The target is a bulb-type lectin domain-containing protein from Mesoterricola silvestris. Its site combines beta-strand surface with neighboring loops and a little helix, and the design is an 85-residue minibinder.

Target sequence: MNLLGLLVVLLGASTGARCAELEVLASGQSATYLSISLGSGKFEFNTHYAVDRGNSGLKLRRDLEFSTPLGLKLTRKGMNGDCELIMQEDGNLCIYQAGGHVWDARIQGEGCRLLMDNVSGEVYVKDKFGKVLWQALHNHTDDH

Starting binder: MSPQIVEFDVSKYADIPESFLDDPEYIVELPGKFLRKLKKFVPDAVVVKIKGDRAVMVSEEELSEEERLLILKSVLKFLGLPVKD

Predicted complex (target, then binder):
């Protein structure tokens, strides 16, 4: 696990706040937990405890949460352990649990990075040529 | 005051890999700020729940069919499904 990607955020935000892209994961990097603040929102990847009310009473479970500073939120219930977000060297953005596939963006490319715009809070993947291959927000995110 | 609840057959709008059919439920919440970028008004948040080939969209405001399809396709693209034109 490479944790160095988690520490880049504050310095980049200070020096280039209006135009800087923040690198969340470089090609080949992964994380089991990410929390990057941007204004009143944040980028978060976490598998947290939640309580489920079942036929037998209350039950503790683990839920995967992937959210962006703009407030888009993906939840997948019942993961039963930590998940790992990986920006793979083949250019696919993937979530695994104990080596088993959970989700992927279904993209490929060379030198791909998971990025966040530190002004807009948009989250996306670019290849080494700067082409956007995937966006966490839908394809109208350039409408201001 | 009554939320609008609409069901969709996801296979009408996207190619669904077999592995997706076995996934647990996905819950995608789209806040009003995100929805304003899709159109000129500011609705309350919309929640889309997807399991297998079925989706349920819940909104506090009544949405047009065009609006619902735009939101659904955005969620399907976000989940990495190949959306049909």
């Amino acid at each position: 696990m490479n944790l160095l990607g988690l520490l880049v955020v504050l310095l980049g935000a200070s020096t280039g706040a209006r135009c800087a892209e923040l690198e969340v994961l470089a090609s080949g990097q992964s994380a089991t937990y990410l929390s990057i603040s941007l204004g009143s929102g944040k980028f978060e990847f976490n598998t947290h405890y939640a309580v489920d009310r079942g036929n037998s009473g209350l039950k503790l479970r683990r839920d995967l949460e992937f959210s962006t500073p703009l407030g888009l939120k993906l939840t997948r219930k019942g993961m039963n352990g930590d998940c790992e977000l990986i920006m793979q060297e083949d250019g696919n953005l993937c979530i695994y649990q104990a080596g088993g596939h959970v989700w992927d963006a279904r993209i490929q490319g060379e030198g791909c990075r998971l990025l966040m715009d530190n002004v807009s809070g948009e989250v996306y993947v670019k290849d080494k040529f700067g082409k956007v291959l995937w966006q966490a927000l839908h394809n109208h995110t350039d409408d201001h | 005051m009554s939320p609008q609840i609409v069901e969709f057959d996801v296979s009408k709008y996207a190619d669904i890999p077999e592995s997706f059919l076995d996934d647990p439920e996905y819950i995608v919440e789209l806040p009003g700020k995100f929805l304003r970028k899709l159109k000129k008004f500011v609705p309350d948040a919309v929640v889309v729940k997807i399991k297998g080939d079925r989706a349920v969209m819940v909104s506090e405001e009544e949405l047009s069919e065009e609006e619902r399809l735009l939101i659904l396709k955005s969620v399907l693209k976000f989940l990495g499904l190949p959306v049909k034109d």

All structures and binding effects here are computed, not measured, so experiments might disagree. Each step changes the working design, the best binder so far. Target residues are labelled as such; all others are the binder's.

## Step 1: Three hydrophobic changes

What do I27→F in strand 2, F78→W in helix 2 and G80→A in a loop do?

Result: The predicted effect is negative. Neither version has a reliable placement on the target, so contacts cannot say why. The starting binder stays.

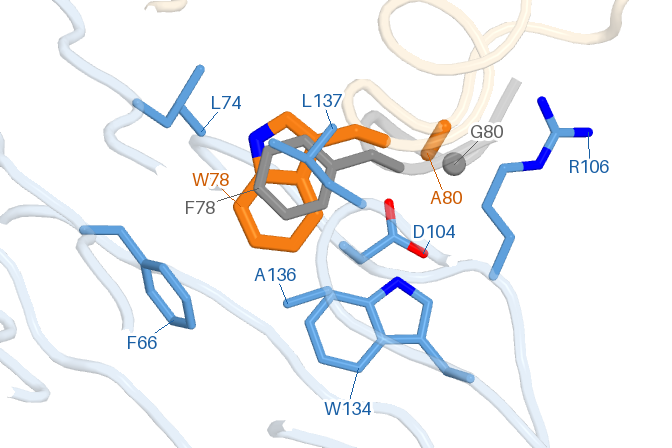
F78→W and G80→A near target F66, L74 and W134, with old side chains gray, new ones orange and target residues blue. Only one of the repeated predictions is pictured each time, with dashes for its possible hydrogen bonds; a bond that most other predictions lack is treated as absent in the text.

## Step 2: Position 28

How does V28→S in strand 2 fare?

Result: A predicted loss, again without a trustworthy pose. Serine suits strands less than valine, which may matter. Valine stays.

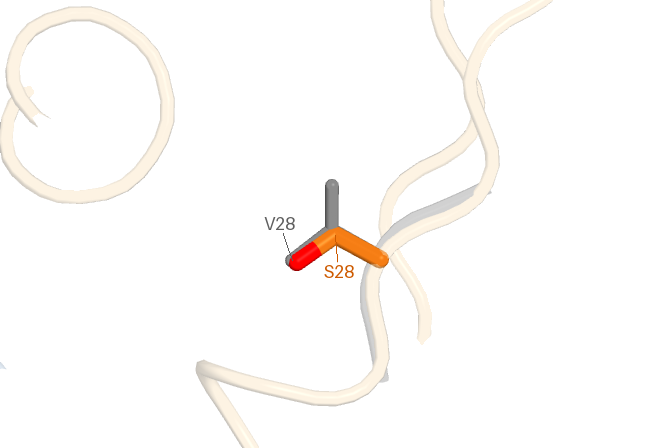
V28→S, the old binder overlaid on the new pose, with no target residue close enough to draw.

## Step 3: The start of strand 2

What about P24→I in a loop, with Y26→D in strand 2?

Result: A large predicted gain, and both are kept. A credible pose appears: I24 rests against target R76, while D26 packs against target L74 and R76 and forms a salt bridge with the arginine. Charge pairing plausibly anchors the strand, though neither change is tested alone.

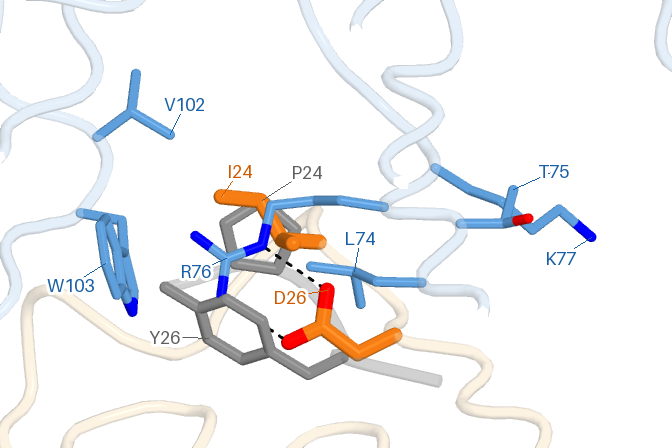
Y26→D and P24→I beside target L74 and R76.

## Step 4: Two histidines and a serine

What follows from I27→H, K37→H and K77→S?

Result: Predicted affinity is much lower, so all are dropped. I27 in strand 2 had a backbone hydrogen bond with target T75 and leaned on target K77. K37 in helix 1 touched target T141, and the binder's K77 in helix 2 formed a salt bridge with target D143. The pose becomes uncertain, and any of the three could be responsible.

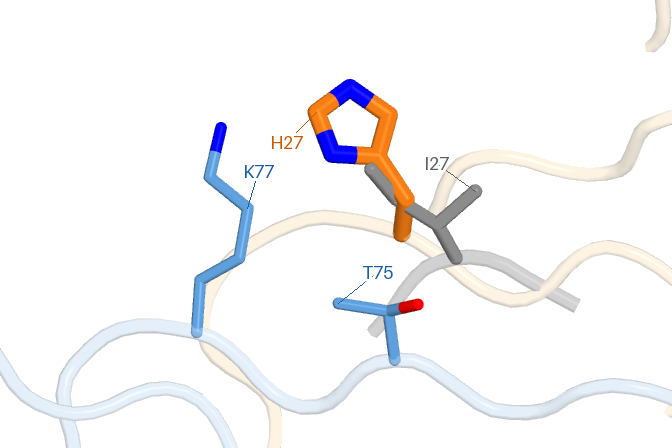
I27→H overlaid on the earlier pose, near target T75 and K77.

## Step 5: Position 29

How does E29→F in strand 2 fare?

Result: It is computed to be strongly unfavorable, and E29 stays. The glutamate lay against target K73, their backbones hydrogen-bonded; phenylalanine leaves no dependable pose. An acidic side chain probably suits the neighboring lysine better.

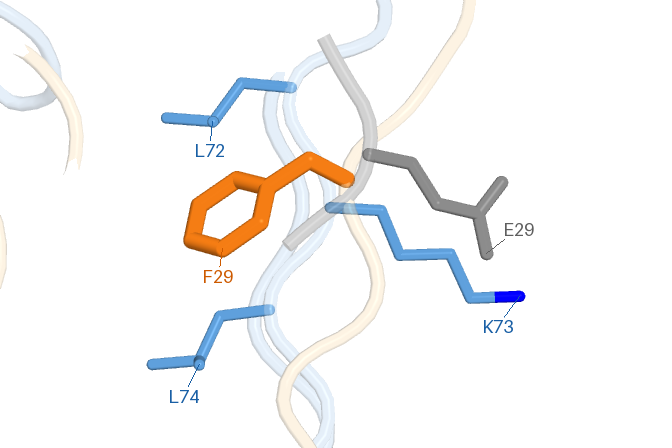
E29→F overlaid on the earlier pose, near target L72, K73 and L74.

## Step 6: One change in each helix

What do K37→M and F78→Y do?

Result: A large predicted loss; both are discarded. K37 touched target T141, while F78 nestled among target F66, L72, L74, W134, A136 and L137, its backbone bonded to target W103. No clear pose survives. Burying a hydroxyl in that greasy pocket could be costly, but K37→M may contribute.

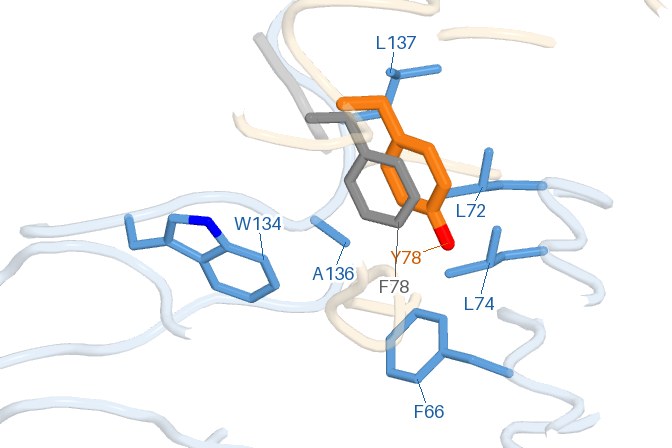
F78→Y overlaid on the earlier pose, among target F66, L74 and W134.

## Step 7: Leucine 30

What happens with L30→V in strand 2?

Result: It is predicted to strengthen binding greatly, and is kept. Valine only grazes target L137, where leucine packed, and F78 loses that contact. However, P31 now meets target L72, and S74 hydrogen-bonds to the backbone of target H138. A smaller, strand-favoring residue may let its neighbors settle closer.

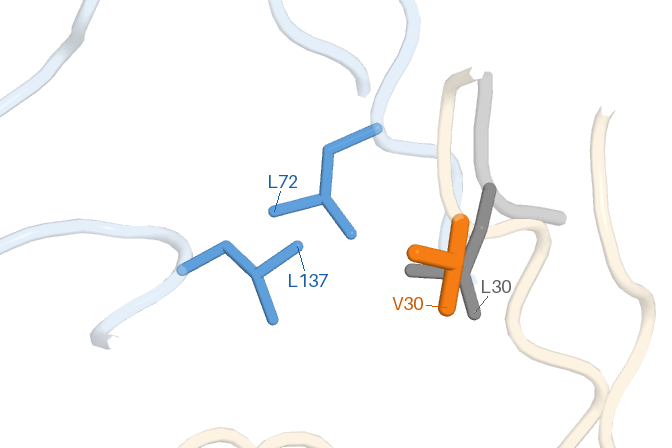
L30→V beside target L72 and L137.

## Step 8: A glutamate and two prolines

What about E29→L, P31→Q and P82→L?

Result: The predicted effect is strongly negative, and none is kept. E29 paired with target K73; in the loops, P31 covered target L70, G71 and L72, and P82 touched target R106. The placement becomes unreliable. This echoes step 5's removal of E29, though the prolines could matter too.

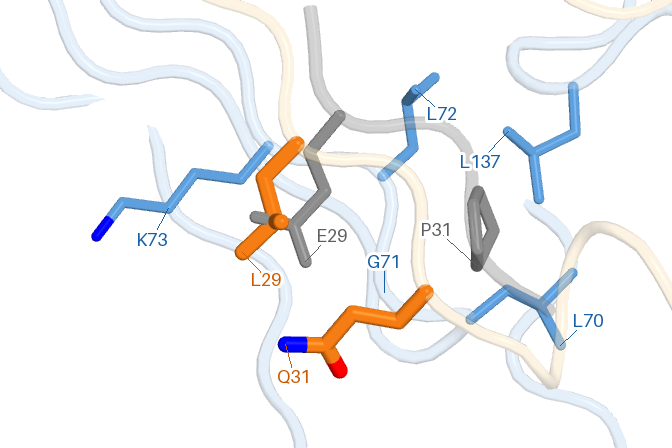
P31→Q and E29→L near target L70 through K73.

## Step 9: A methionine and two glutamates

What do F34→M in helix 1, V42→E in a loop and L69→E in helix 2 do?

Result: Predicted affinity is higher, and all three carry forward. M34 retains phenylalanine's contact with target L137 but not target N139. V30 and S74 now pack on target L137, and K37 on target T141, while S74 loses its bond to target H138. Positions 42 and 69 make no lasting target contact before or after. Flexible methionine may ease packing, but its share is unknown.

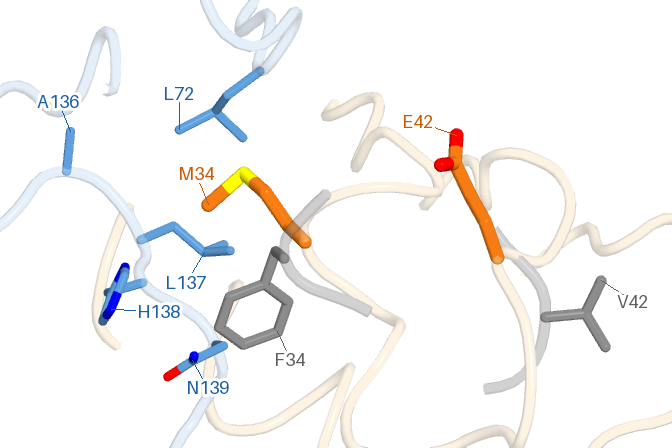
F34→M and V42→E, with target L137, H138 and N139.

## Step 10: Positions 58 and 82

How do V58→I in strand 4 and P82→E fare?

Result: Predicted binding is about level, so neither is kept. Position 58 stays off the interface. E82 preserves proline's packing on target R106 and adds a salt bridge, perhaps too exposed to water to pay off.

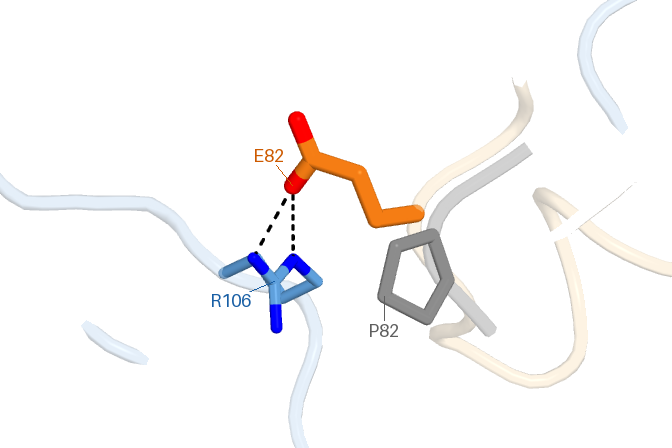
P82→E beside target R106.

## Step 11: Three loop positions

What if P82→E comes with P43→A and A45→L?

Result: Little predicted difference, and the working design stands. Positions 43 and 45 have no stable target contact. E82 trades packing for a salt bridge with target R106, while K37 swings from target T141 to pair with target E122.

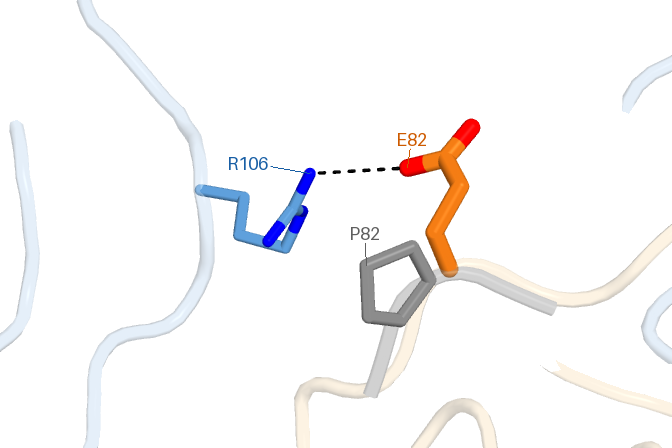
P82→E with target R106.

## Step 12: Positions 27, 37 and 85

What do I27→V, K37→N and the terminal D85→Q do?

Result: The predicted effect is neutral; none is adopted. V27 keeps the backbone bond to target T75 but loses packing on target K77. N37 merely brushes target H140, where lysine reached target N139 and T141. Position 85 holds no contact either way. The lost contacts appear dispensable.

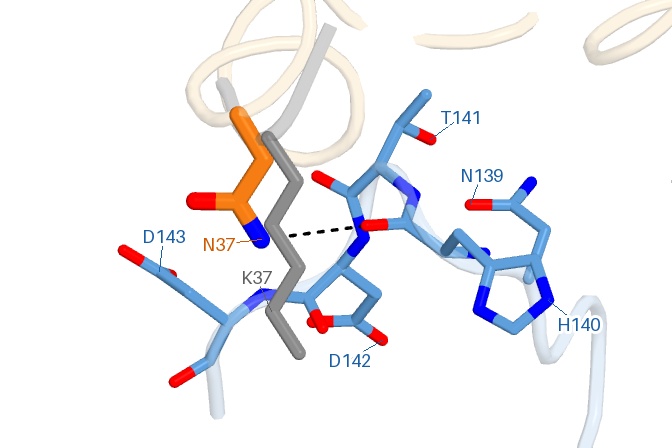
K37→N near target N139, H140 and T141.

## Step 13: Valine 30

What happens with V30→A?

Result: A large predicted loss, so valine stays. Alanine scarcely reaches target L137, where valine now packs. Alongside step 7, this suggests a size optimum: leucine too bulky, alanine too small or too poor a strand former.

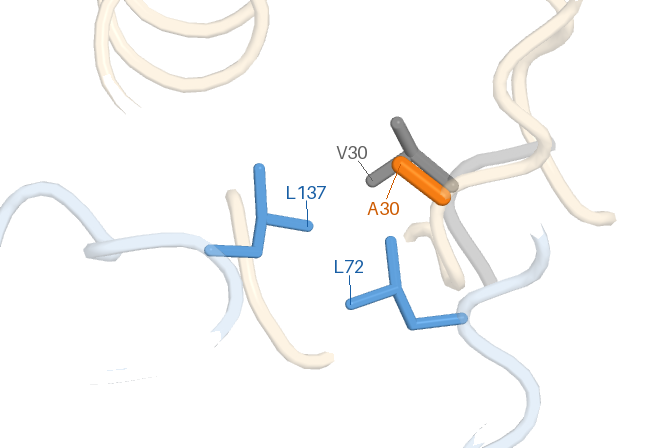
V30→A beside target L72 and L137.

## Step 14: Position 35

How does L35→E in helix 1 fare?

Result: It is predicted to weaken binding sharply, and is rejected. Only a glancing contact with target H140 is lost directly, but M34 also leaves target L137, and K37 leaves target T141. Leucine may hold the helix in position.

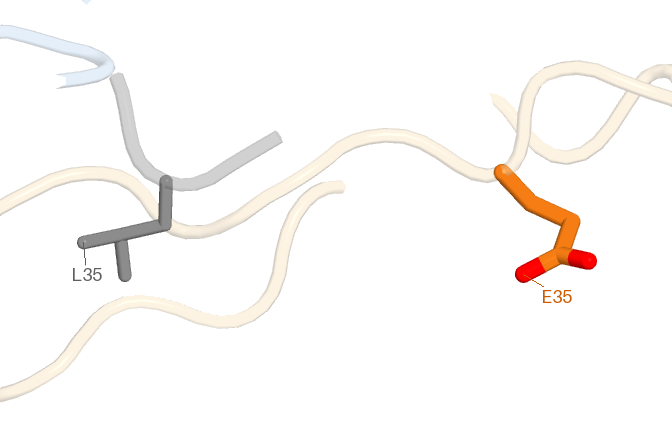
L35→E, the old binder overlaid on the new pose, with no target residue close enough to draw.

## Step 15: Two loops

What about K40→P with P82→E?

Result: Predicted affinity hardly moves, and both are set aside. Position 40 has no persistent target contact. E82 again forms a salt bridge with target R106, and G80's backbone bonds to that arginine, without evident benefit.

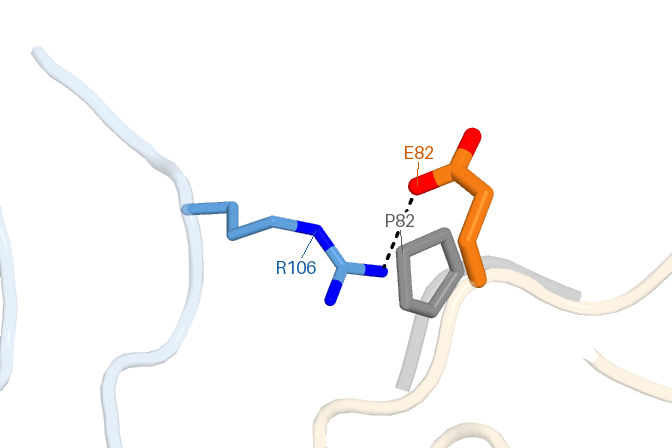
P82→E next to target R106.

## Step 16: Near the N-terminus

What do V10→A and S11→R do?

Result: No real predicted change; neither is kept. These loop positions have no steady hold on the target before or after, although K37 picks up a salt bridge with target D142.

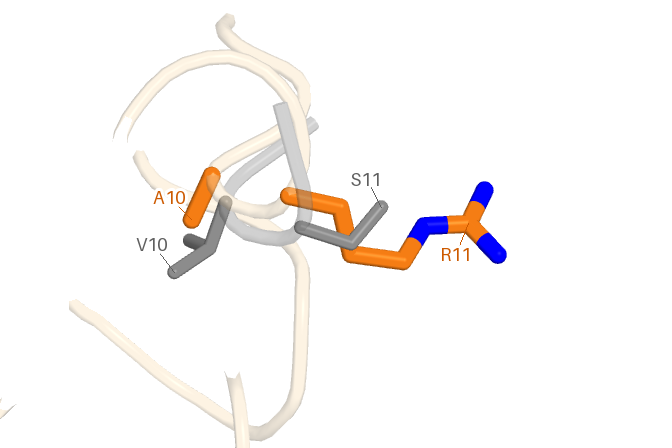
V10→A and S11→R, with no target residue close enough to draw.

## Step 17: Positions 27 and 31

What follows from I27→V with P31→H?

Result: The pair is computed to be very unfavorable, and is dropped. V27 again keeps its backbone bond but loses target K77. H31 packs against and backbone-bonds to target G71, giving up proline's contacts with target L70 and L72. Since I27→V was tolerated in step 12's combination, P31→H is the likelier cause.

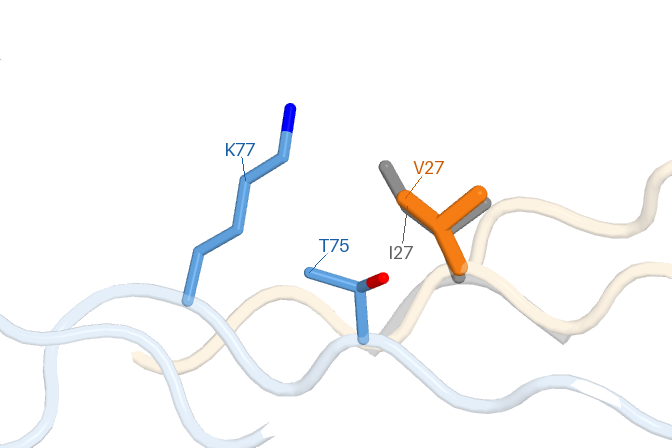
I27→V beside target T75 and K77.

## Step 18: Across both helices

What do K33→R, K73→E and F78→M do?

Result: A predicted loss, leaving the working design unchanged. R33 touches target L70 as lysine did, and position 73 goes from no stable contact to skimming target H140. M78 retains target L72, A136 and L137 but loses target F66, L74 and W134, plus the backbone bond to target W103. An underfilled pocket is a plausible explanation, though not isolated.

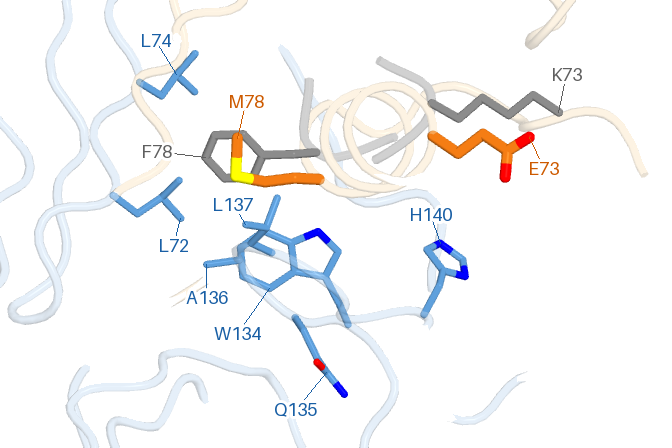
F78→M and K73→E, with target L72, L74, W134 and H140.

## What the target wants

The best design comes from step 9, combining P24→I, Y26→D, L30→V, F34→M, V42→E and L69→E. Its predicted binding is far stronger than the starting binder's, with a confidently modelled interface.

Final binder: MSPQIVEFDVSKYADIPESFLDDIEDIVEVPGKMLRKLKKFEPDAVVVKIKGDRAVMVSEEELSEEERELILKSVLKFLGLPVKD

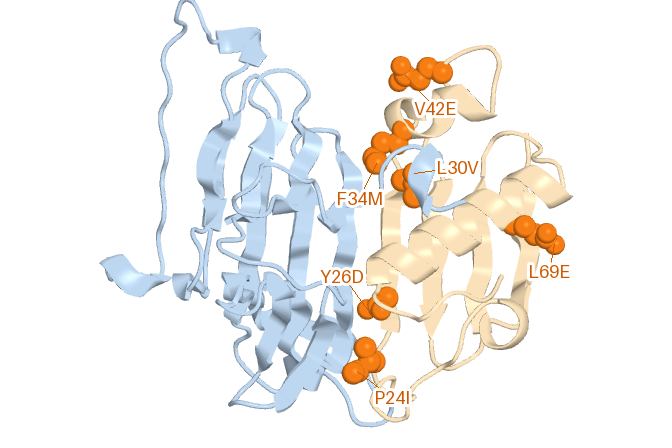
The final complex, target pale blue and binder pale orange, with side chains that differ from the start as orange spheres.

The predictions favor a strand whose backbone pairs with the target's: E25 with target K77, I27 with target T75, and E29 with target K73. Acidic side chains at 26 and 29 suit this basic stretch, with I24 also resting on target R76.

They also favor closely fitted hydrophobic packing: phenylalanine at 78 in the pocket around target F66, L74 and W134, valine at 30 and methionine at 34 against target L137, and proline at 31 over target L70 through L72. L35 appears to support helix 1.

The models argue against hydrophobic replacements for E29, leucine or alanine at 30 and glutamate at 35. Replacing P31 or F78 also looks risky, though these were only changed alongside other positions. Extra salt bridges to target R106 bring no clear predicted gain.